The surface this nanobody covers on ribonuclease VapC, from Acidobacteriota, mixes helices and loops. It includes a cluster of aspartates, a stretch of hydrophobic and polar side chains, and an arginine-bearing edge. All structures and outcomes here are model predictions, with no experimental test behind them.

Target: MILPDVNILLYAHDENSEFHAVASAWLKSVLSTEQVFFSWHTITGFLRIITNHRVSANPLTIVQAVEIVESWLEPDNSHLISLEKKNWPLFSAMLTDGQASGNLVMDAHLAAMAASSGAILASTDRDFLRFSGIKVINPIKDVN

Starting nanobody: EVQLVESGGGLVQAGGSLRLSCVASGIDISEHVMAWYRQPPGNERDWVATIFRTYTDYADSVKGRFTVSRDNAKNTLYLQMNSLEPEDTATYYCWDWDNDIWGQGTLVTVSS

Computed backbone of the complex, before any changes:
């Protein structure tokens, strides 16, 4: 079970990136072989960045970006998940134990999603080491 | 007061290197989409590089030569510029996309 962070999804669909080939191949493999989890925050983060012409040389159109997200969600082994009220103790523990204030709150949310679903968090970000009770892999460095 | 302050610009010969810094104060930039732009003399600002957490992207003209990075402990964004060419001559700006805040710029001059 895999929960991809937004950075991996950006690399997988940014043809300008030097990591595009590795991230794209990894995501394609995971979508065909694993239970894959997406959050609304990861999807909106992807859409926000991949379509922004001021921070990319070759931004996607919103139509192209929507089609990509549809392709992630079409397989039966793909799941769109969110935290529920019963998960508040887990999320609040991630926030306090990880000292995740300000902009790090979104990291704690993703960590709580991974912990609640039992998924491995796939990210290039070492800041997730602040959260206990989750497993993190880096698809860019950990591939082979 | 919220500020971005660039430094590290100067005169350098072609083939040389410089490292630019952008120090943020009054805000924490660690989770922001940050960018470097440059404005060549008499021209518009052009996008150079973007960083979001560990995700990076580069303009074709600088790919392989420039590296954007940040140090969250120092609340600082960096641009390492290698193999500089006269065409890289510009005022370089850092930009916080999330807050729409620009720095004042630092001048880089590359002589042949």
């Amino acid at each position: 079970m895999i929960l991809p962070d937004v950075n991996i999804l950006l690399y997988a669909h940014d043809e300008n990136s030097e990591f595009h080939a590795v991230a794209s191949a990894w995501l394609k493999s995971v979508l065909s072989t694993e239970q894959v989890f997406f959050s609304w925050h990861t999807i909106t983060g992807f859409l926000r960045i991949i379509t922004n012409h001021r921070v990319s040389a070759n931004p996607l159109t919103i139509v192209q970006a929507v089609e990509i997200v549809e392709s992630w969600l079409e397989p039966d082994n793909s799941h769109l998940i969110s935290l529920e009220k019963k998960n508040w103790p887990l999320f609040s523990a991630m926030l306090t134990d990880g000292q995740a204030s300000g902009n790090l709150v979104m990291d704690a949310h993703l960590a709580a999603m991974a912990a609640s679903s039992g998924a491995i968090l796939a990210s290039t970000d070492r800041d997730f080491l602040r959260f206990s009770g989750i497993k993190v892999i880096n698809p860019i460095k950990d591939v082979n | 007061e919220v500020q971005l302050v660039e430094s590290g610009g100067g005169l350098v010969q072609a083939g040389g290197s410089l490292r630019l810094s952008c120090v943020a104060s009054g805000i924490d930039i660690s989770e922001h989409v940050m960018a470097w732009y440059r404005q060549p003399p008499g021209n518009e600002r052009d996008w150079v590089a973007t960083i979001f957490r560990t995700y990076t992207d580069y303009a074709d003209s600088v790919k392989g030569r420039f590296t954007v990075s940040r140090d969250n402990a120092k609340n600082t964004l960096y641009l390492q510029m290698n193999s500089l060419e006269p065409e890289d001559t510009a005022t370089y700006y850092c930009w916080d996309w999330d807050n729409d805040i620009w720095g004042q710029g630092t001048l880089v001059t590359v002589s042949s």

Numbering runs sequentially along each chain rather than following an antibody scheme. Mutations are always in the binder, and each mutant is built on and compared with the current lead, initially the starting design.

## Mutant 1: D28N

Asp28 in CDR1 makes a backbone hydrogen bond to target Asn103. The amide version ranks about the same and is not kept. Asn28 has no persistent contact with the target, which suggests that the bond contributes little.

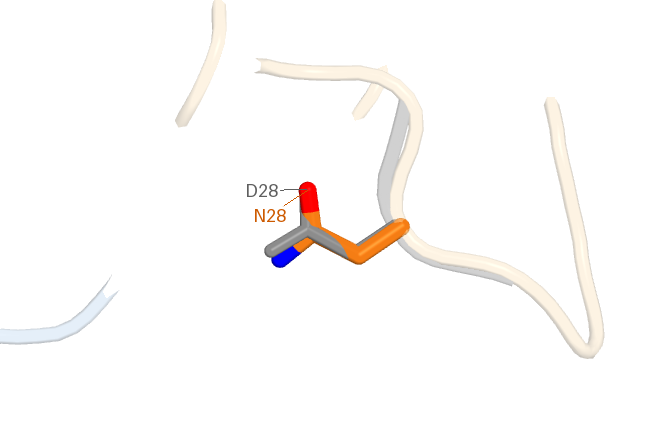
D28N, with the old binder laid onto the new pose and no target residue near enough to draw; close-ups show old side chains in gray, new ones in orange and target residues in blue. Each close-up shows one of several predicted models, with close polar atoms joined by dashes; a bond that most other predictions lack is treated as absent in the text.

## Mutant 2: W97L

Trp97 in CDR3 lies against target Arg48, Asn52 and Val55. Leucine here is predicted to boost binding, and this becomes the current lead. Leu97 only grazes those residues, so the contacts don't explain the gain; perhaps the large indole is an awkward fit.

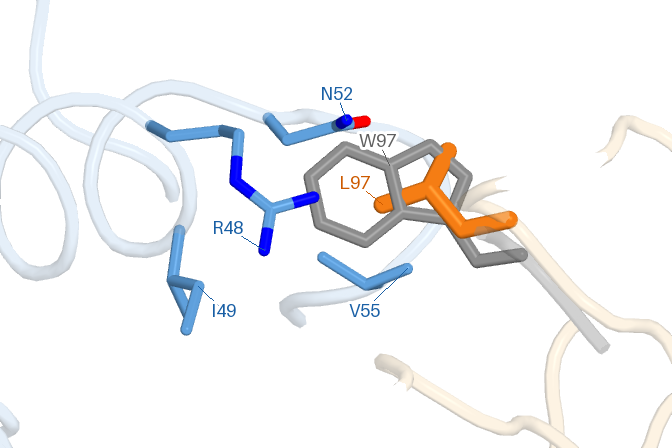
W97L with target Arg48, Ile49, Asn52 and Val55.

## Mutant 3: R53E/D57V

In CDR2, Arg53 forms salt bridges with target Asp5 and Asp107, while Asp57 hydrogen-bonds to target Asn16 and sits near the like-charged Asp14. The pair ranks worse and is dropped. The model cannot place it reliably. A glutamate facing aspartates is a plausible cause, though Val57 also gives up a polar contact.

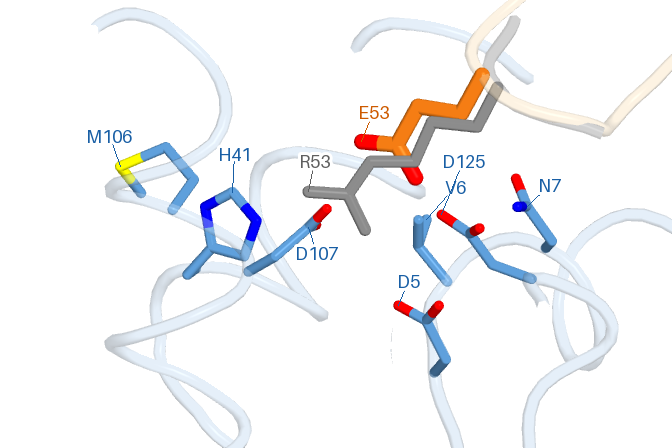
R53E with target residues including Asp5, Asp107 and Asp125.

## Mutant 4: S30A

Ser30 in CDR1 hydrogen-bonds to target Asn103. Predicted binding is essentially unchanged with alanine, so the lead stands. Ala30 still rests against Asn103, and the hydroxyl appears dispensable.

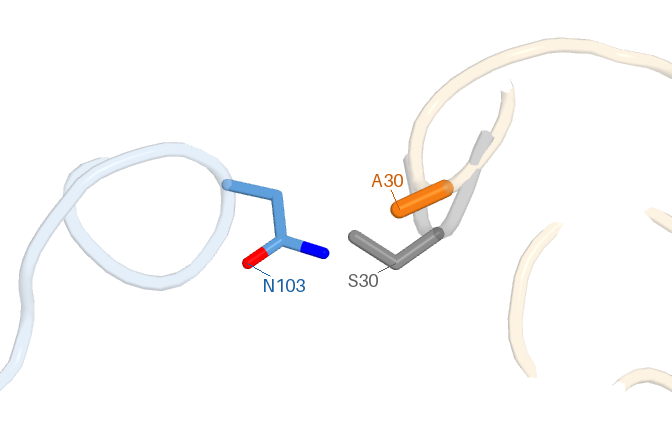
S30A with target Asn103.

## Mutant 5: Y55V

Tyr55 in CDR2 nestles against target Asn7, Leu10 and Tyr11 and hydrogen-bonds to Asp14. Valine is expected to reduce affinity sharply and is discarded. No dependable pose emerges, probably because a short, branched side chain can neither cover this patch nor donate the hydrogen bond.

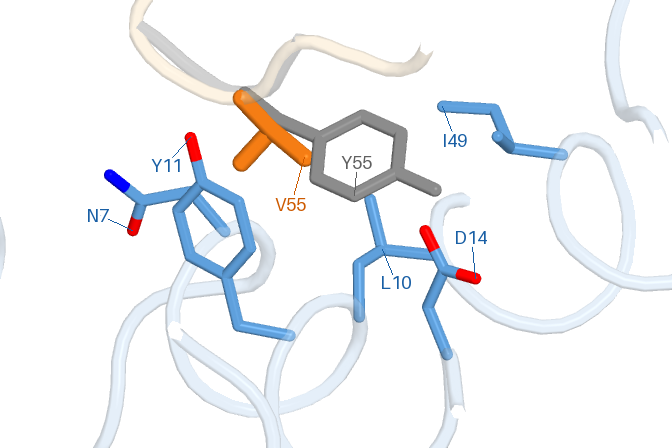
Y55V laid onto the earlier design's pose, with target Asn7, Leu10, Tyr11, Asp14 and Ile49.

## Mutant 6: T54R/D98H

Thr54 in CDR2 hydrogen-bonds to target Asn7 and Thr124, bonds to Tyr11 through its backbone, and touches Asp125. Asp98 in CDR3 pairs with target Arg48. This mutant ranks far worse and is set aside, with its placement uncertain. Arginine may be too long for the threonine's niche, and histidine gives up a salt bridge; either could be responsible.

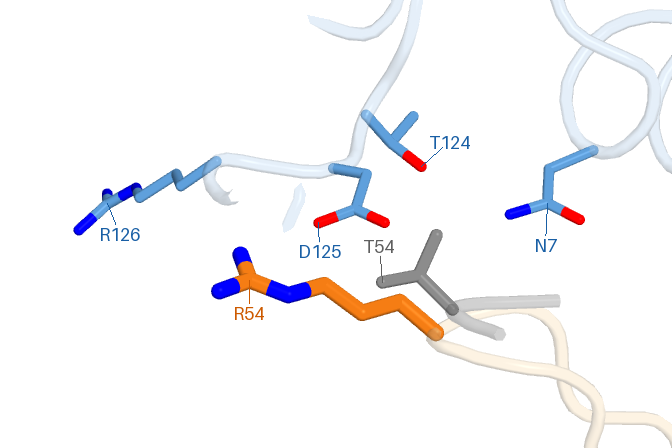
T54R with target Asn7, Thr124, Asp125 and Arg126.

## Mutant 7: T50L/Y58N

In CDR2, Thr50 touches target Val55 and hydrogen-bonds to its backbone, while the backbone of Tyr58 bonds to target Asn16. Together the mutations are predicted to diminish binding greatly, and neither is kept. The pose is unresolved. Leucine adds bulk and lacks the hydroxyl, which may matter, but losing the tyrosine ring could contribute too.

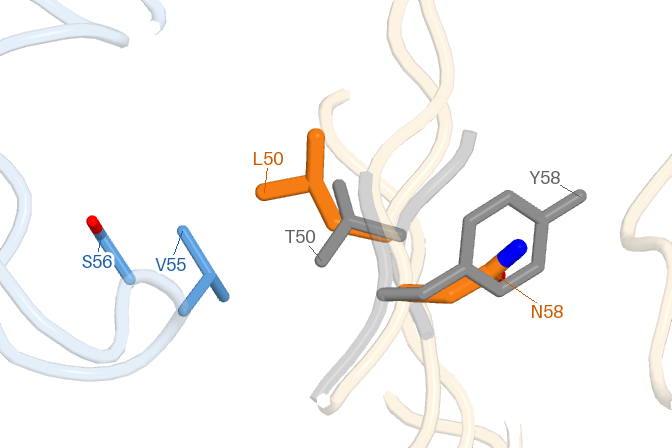
T50L/Y58N with target Val55 and Ser56.

## Mutant 8: Y55D

This replaces the tyrosine that covers target Asn7, Leu10 and Tyr11 and bonds to Asp14. Aspartate ranks worse, so tyrosine stays. The model finds no convincing arrangement. A small carboxylate would likely leave the hydrophobic surface uncovered and repel target Asp14.

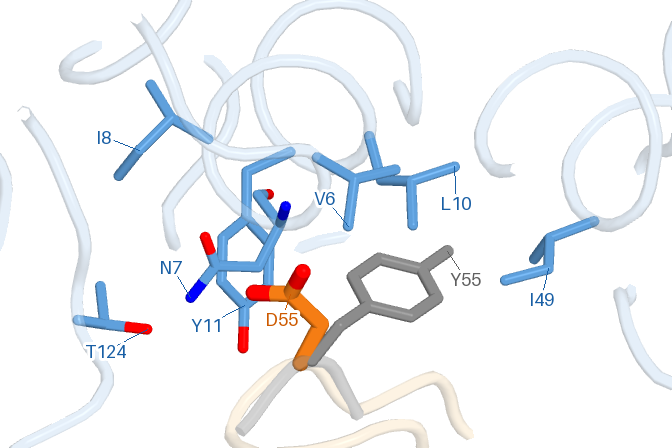
Y55D laid onto the earlier design's pose, with target residues including Asn7, Leu10, Tyr11 and Ile49.

## Mutant 9: Y55W/D57S

The same tyrosine changes along with Asp57, which bonds to target Asn16 but lies near the negative charge of Asp14. The combination is expected to enhance affinity and takes over as the current lead.

Trp55 retains the tyrosine's contacts, including the hydrogen bond, and also lies against target Asp14 and Ile49. Ser57 now hydrogen-bonds to Asp14. Broader aromatic coverage and relief of charge repulsion are both plausible, and their shares cannot be separated.

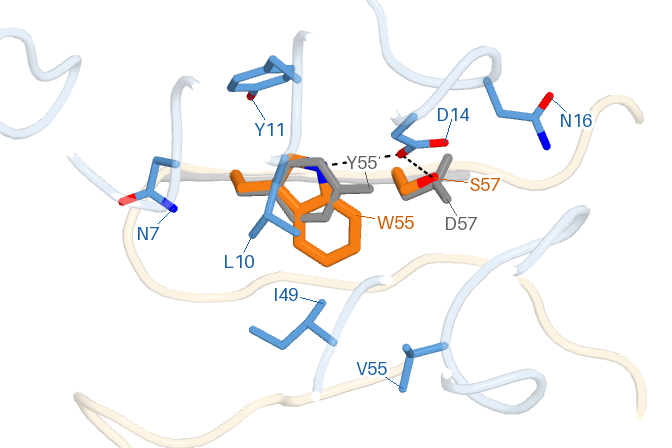
Y55W/D57S with target residues including Leu10, Tyr11, Asp14 and Ile49.

## Mutant 10: T54W/W55H

Thr54 bonds to target Tyr11 and Thr124 and touches Asp125, while Trp55 spans Asn7, Leu10, Tyr11, Asp14 and Ile49. Changing both ranks far worse, and the lead is retained. With no trustworthy pose to inspect, a reasonable guess is that tryptophan crowds position 54, histidine underfills position 55, or both.

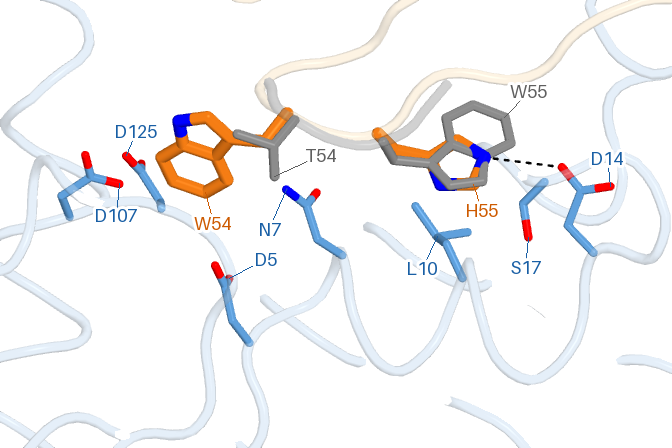
T54W/W55H with target residues including Asn7, Leu10, Asp14 and Asp125.

## Mutant 11: D28N/D98L

Asp28 hydrogen-bonds to target Asn103, and Asp98 forms a salt bridge with target Arg48. This pair is predicted to diminish binding and goes no further. Asn28 just brushes Asn103, and Leu98 makes no lasting contact. Since D28N alone was neutral in an earlier background, the lost salt bridge is the likelier cause.

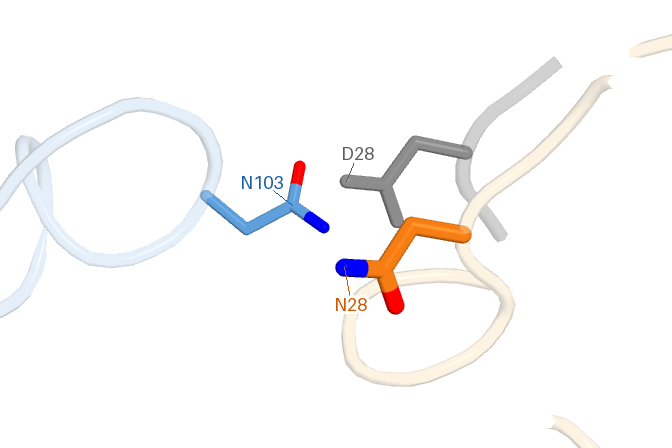
D28N with target Asn103.

## Mutant 12: S57T

Ser57 hydrogen-bonds to target Asp14. Threonine ranks better and is carried forward. It makes the same bond, so the contacts offer no clear explanation, although its branched side chain may hold the hydroxyl more steadily.

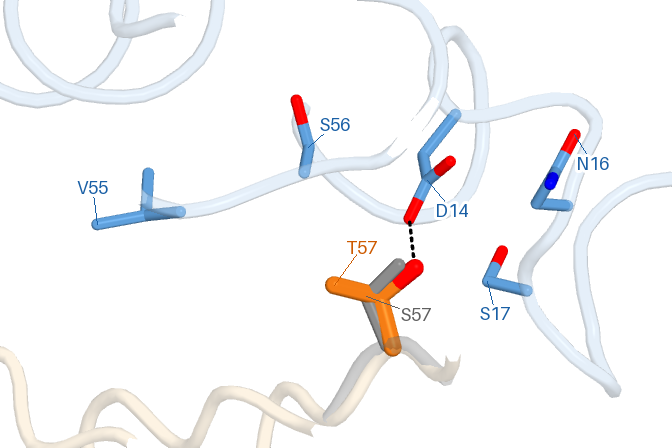
S57T with target Asp14, Asn16, Ser17, Val55 and Ser56.

## Mutant 13: E31K/V33G

In CDR1, Glu31 touches target Asn103 and sits near the like-charged Asp107, while Val33 contacts target Ile49 and Val55. The model expects the pair to enhance affinity, making it the current lead.

Lys31 still touches Asn103 and forms salt bridges with target Asp107, Asp125 and Asp127, while Gly33 makes no consistent contact. Elsewhere, binder Leu97 settles against target Val55, and binder Arg53 loses its bridge to Asp125. Turning repulsion into attraction probably helps, but the glycine's effect is not isolated.

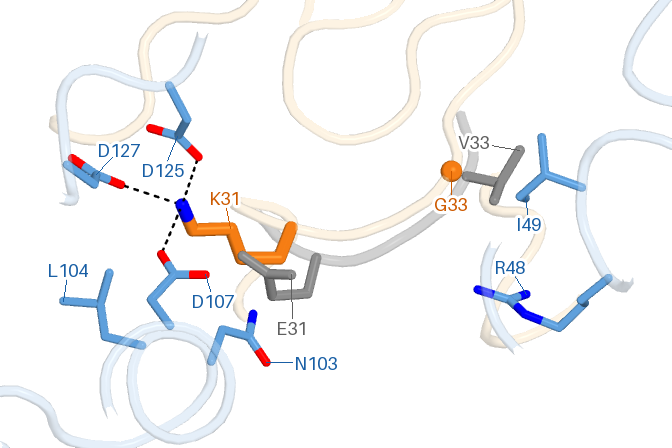
E31K/V33G with target residues including Ile49, Asn103, Asp107, Asp125 and Asp127.

## Mutant 14: R53S/T54S

Arg53 pairs with target Asp107. Thr54 bonds to target Asn7, Tyr11 and Thr124 and touches Asp125. With serine at both positions the design ranks about level, and the lead is unchanged.

Ser53 hydrogen-bonds to Asn7, while Ser54 keeps the backbone bond to Tyr11 and rests against Thr124 and Asp125. The arginine may be expendable because Lys31 already engages the aspartates.

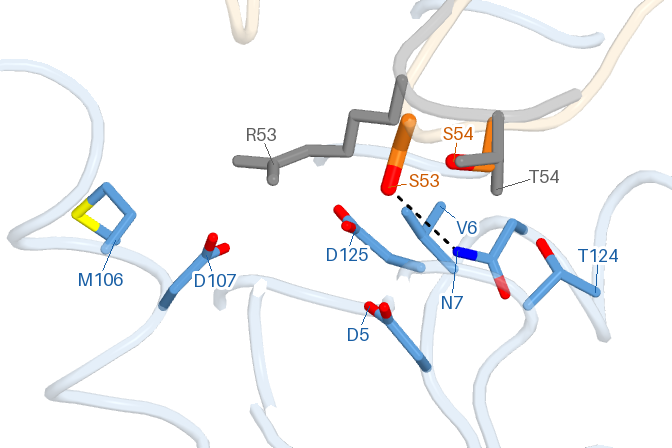
R53S/T54S with target residues including Asn7, Asp107, Thr124 and Asp125.

## Mutant 15: L97Y/D100Y

In CDR3, Leu97 contacts target Val55, and Asp100 forms a salt bridge with target Arg54. A large drop in affinity is expected for the double tyrosine, which is not adopted. Its binding mode is uncertain. The lost charge pair, an unsatisfied hydroxyl at 97 or added bulk at 100 could each contribute.

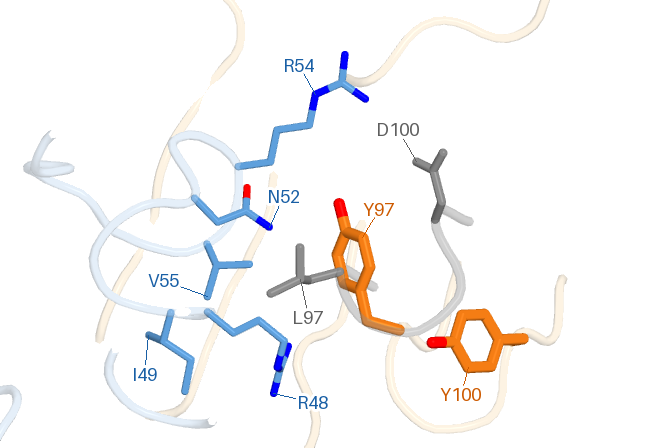
L97Y/D100Y with target Arg48, Ile49, Asn52, Arg54 and Val55.

## Mutant 16: S30T/L97F

Ser30 hydrogen-bonds to target Asn103, and Leu97 rests on target Val55. These mutations are predicted to boost binding, and both enter the current lead.

Thr30 only skims Asn103, whereas Phe97 reaches target Ile49 as well as Val55. Binder Thr57 gains contact with target Ser56, and binder Asp60 bonds to target Asn16. The salt bridge from binder Asp100 to target Arg54 disappears, so it seems inessential. Phenylalanine may fill the hydrophobic site without tryptophan's bulk or tyrosine's hydroxyl, though it is not tested alone.

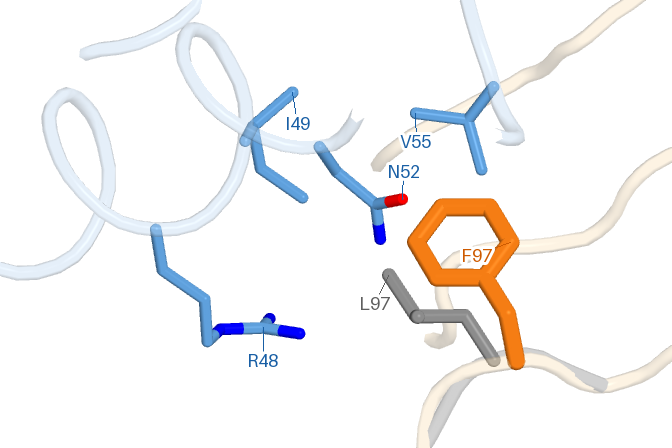
L97F with target Arg48, Ile49, Asn52 and Val55.

## Mutant 17: T54S

Thr54 hydrogen-bonds to target Asn7, Tyr11 and Thr124 and touches Asp125. Serine leaves expected affinity about where it was, and threonine is retained. Ser54 still bonds to Asn7, Tyr11 and Thr124, and binder Lys31 gains packing against target Asp127. The hydroxyl appears to do the job without the methyl.

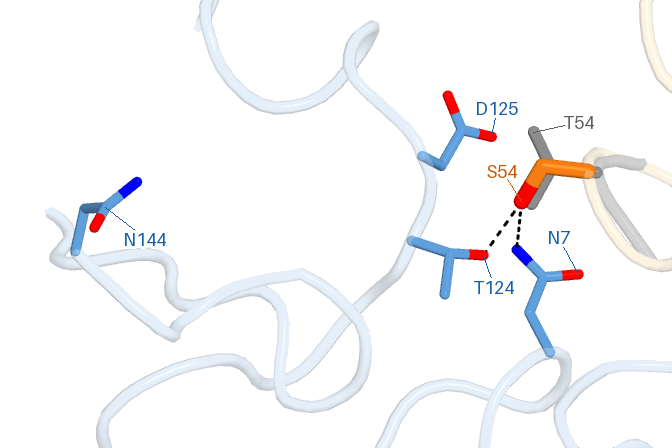
T54S with target Asn7, Thr124, Asp125 and Asn144.

## The resulting design

Mutant 16 is the best overall. It carries S30T/E31K/V33G/Y55W/D57T/W97F, ranks far better than the start, and has a confidently predicted interface.

Final nanobody: EVQLVESGGGLVQAGGSLRLSCVASGIDITKHGMAWYRQPPGNERDWVATIFRTWTTYADSVKGRFTVSRDNAKNTLYLQMNSLEPEDTATYYCWDFDNDIWGQGTLVTVSS

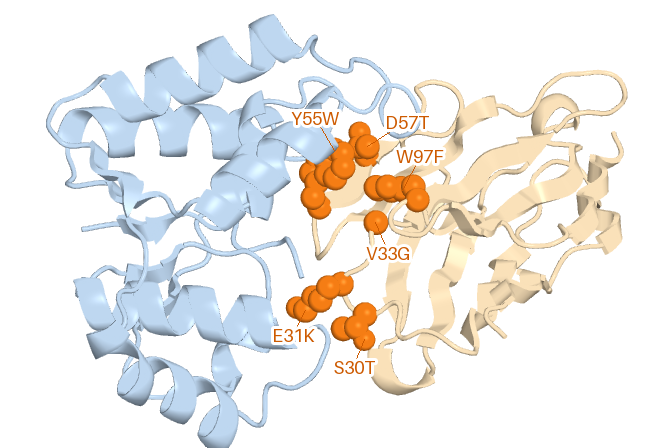
The whole final complex, with the target in pale blue, the binder in pale orange and side chains that differ from the start as orange spheres.

## What this target wants

The predictions favor an interface centered on CDR2. Binder position 55 does best with a large aromatic that covers target Asn7, Leu10 and Tyr11 and donates a hydrogen bond to Asp14; valine and aspartate are poor substitutes. Position 54 suits a small hydroxyl residue, and position 57 suits threonine facing target Asp14.

Charge should complement the target, with lysine at binder position 31 facing Asp107, Asp125 and Asp127, and aspartate at 98 facing Arg48. Position 97 appears to suit a medium-sized hydrophobe such as phenylalanine against target Ile49 and Val55. Binder Tyr37, Trp47, Phe52 and Trp95 also line the modelled interface but are never varied, while positions 28 and 30 tolerate the small changes tried.

The predictions argue against placing acids near the target's aspartates, shrinking position 55 or removing the charge at 98. Bulky residues at 54 and leucine in place of Thr50 also look risky, though that evidence comes only from double mutants.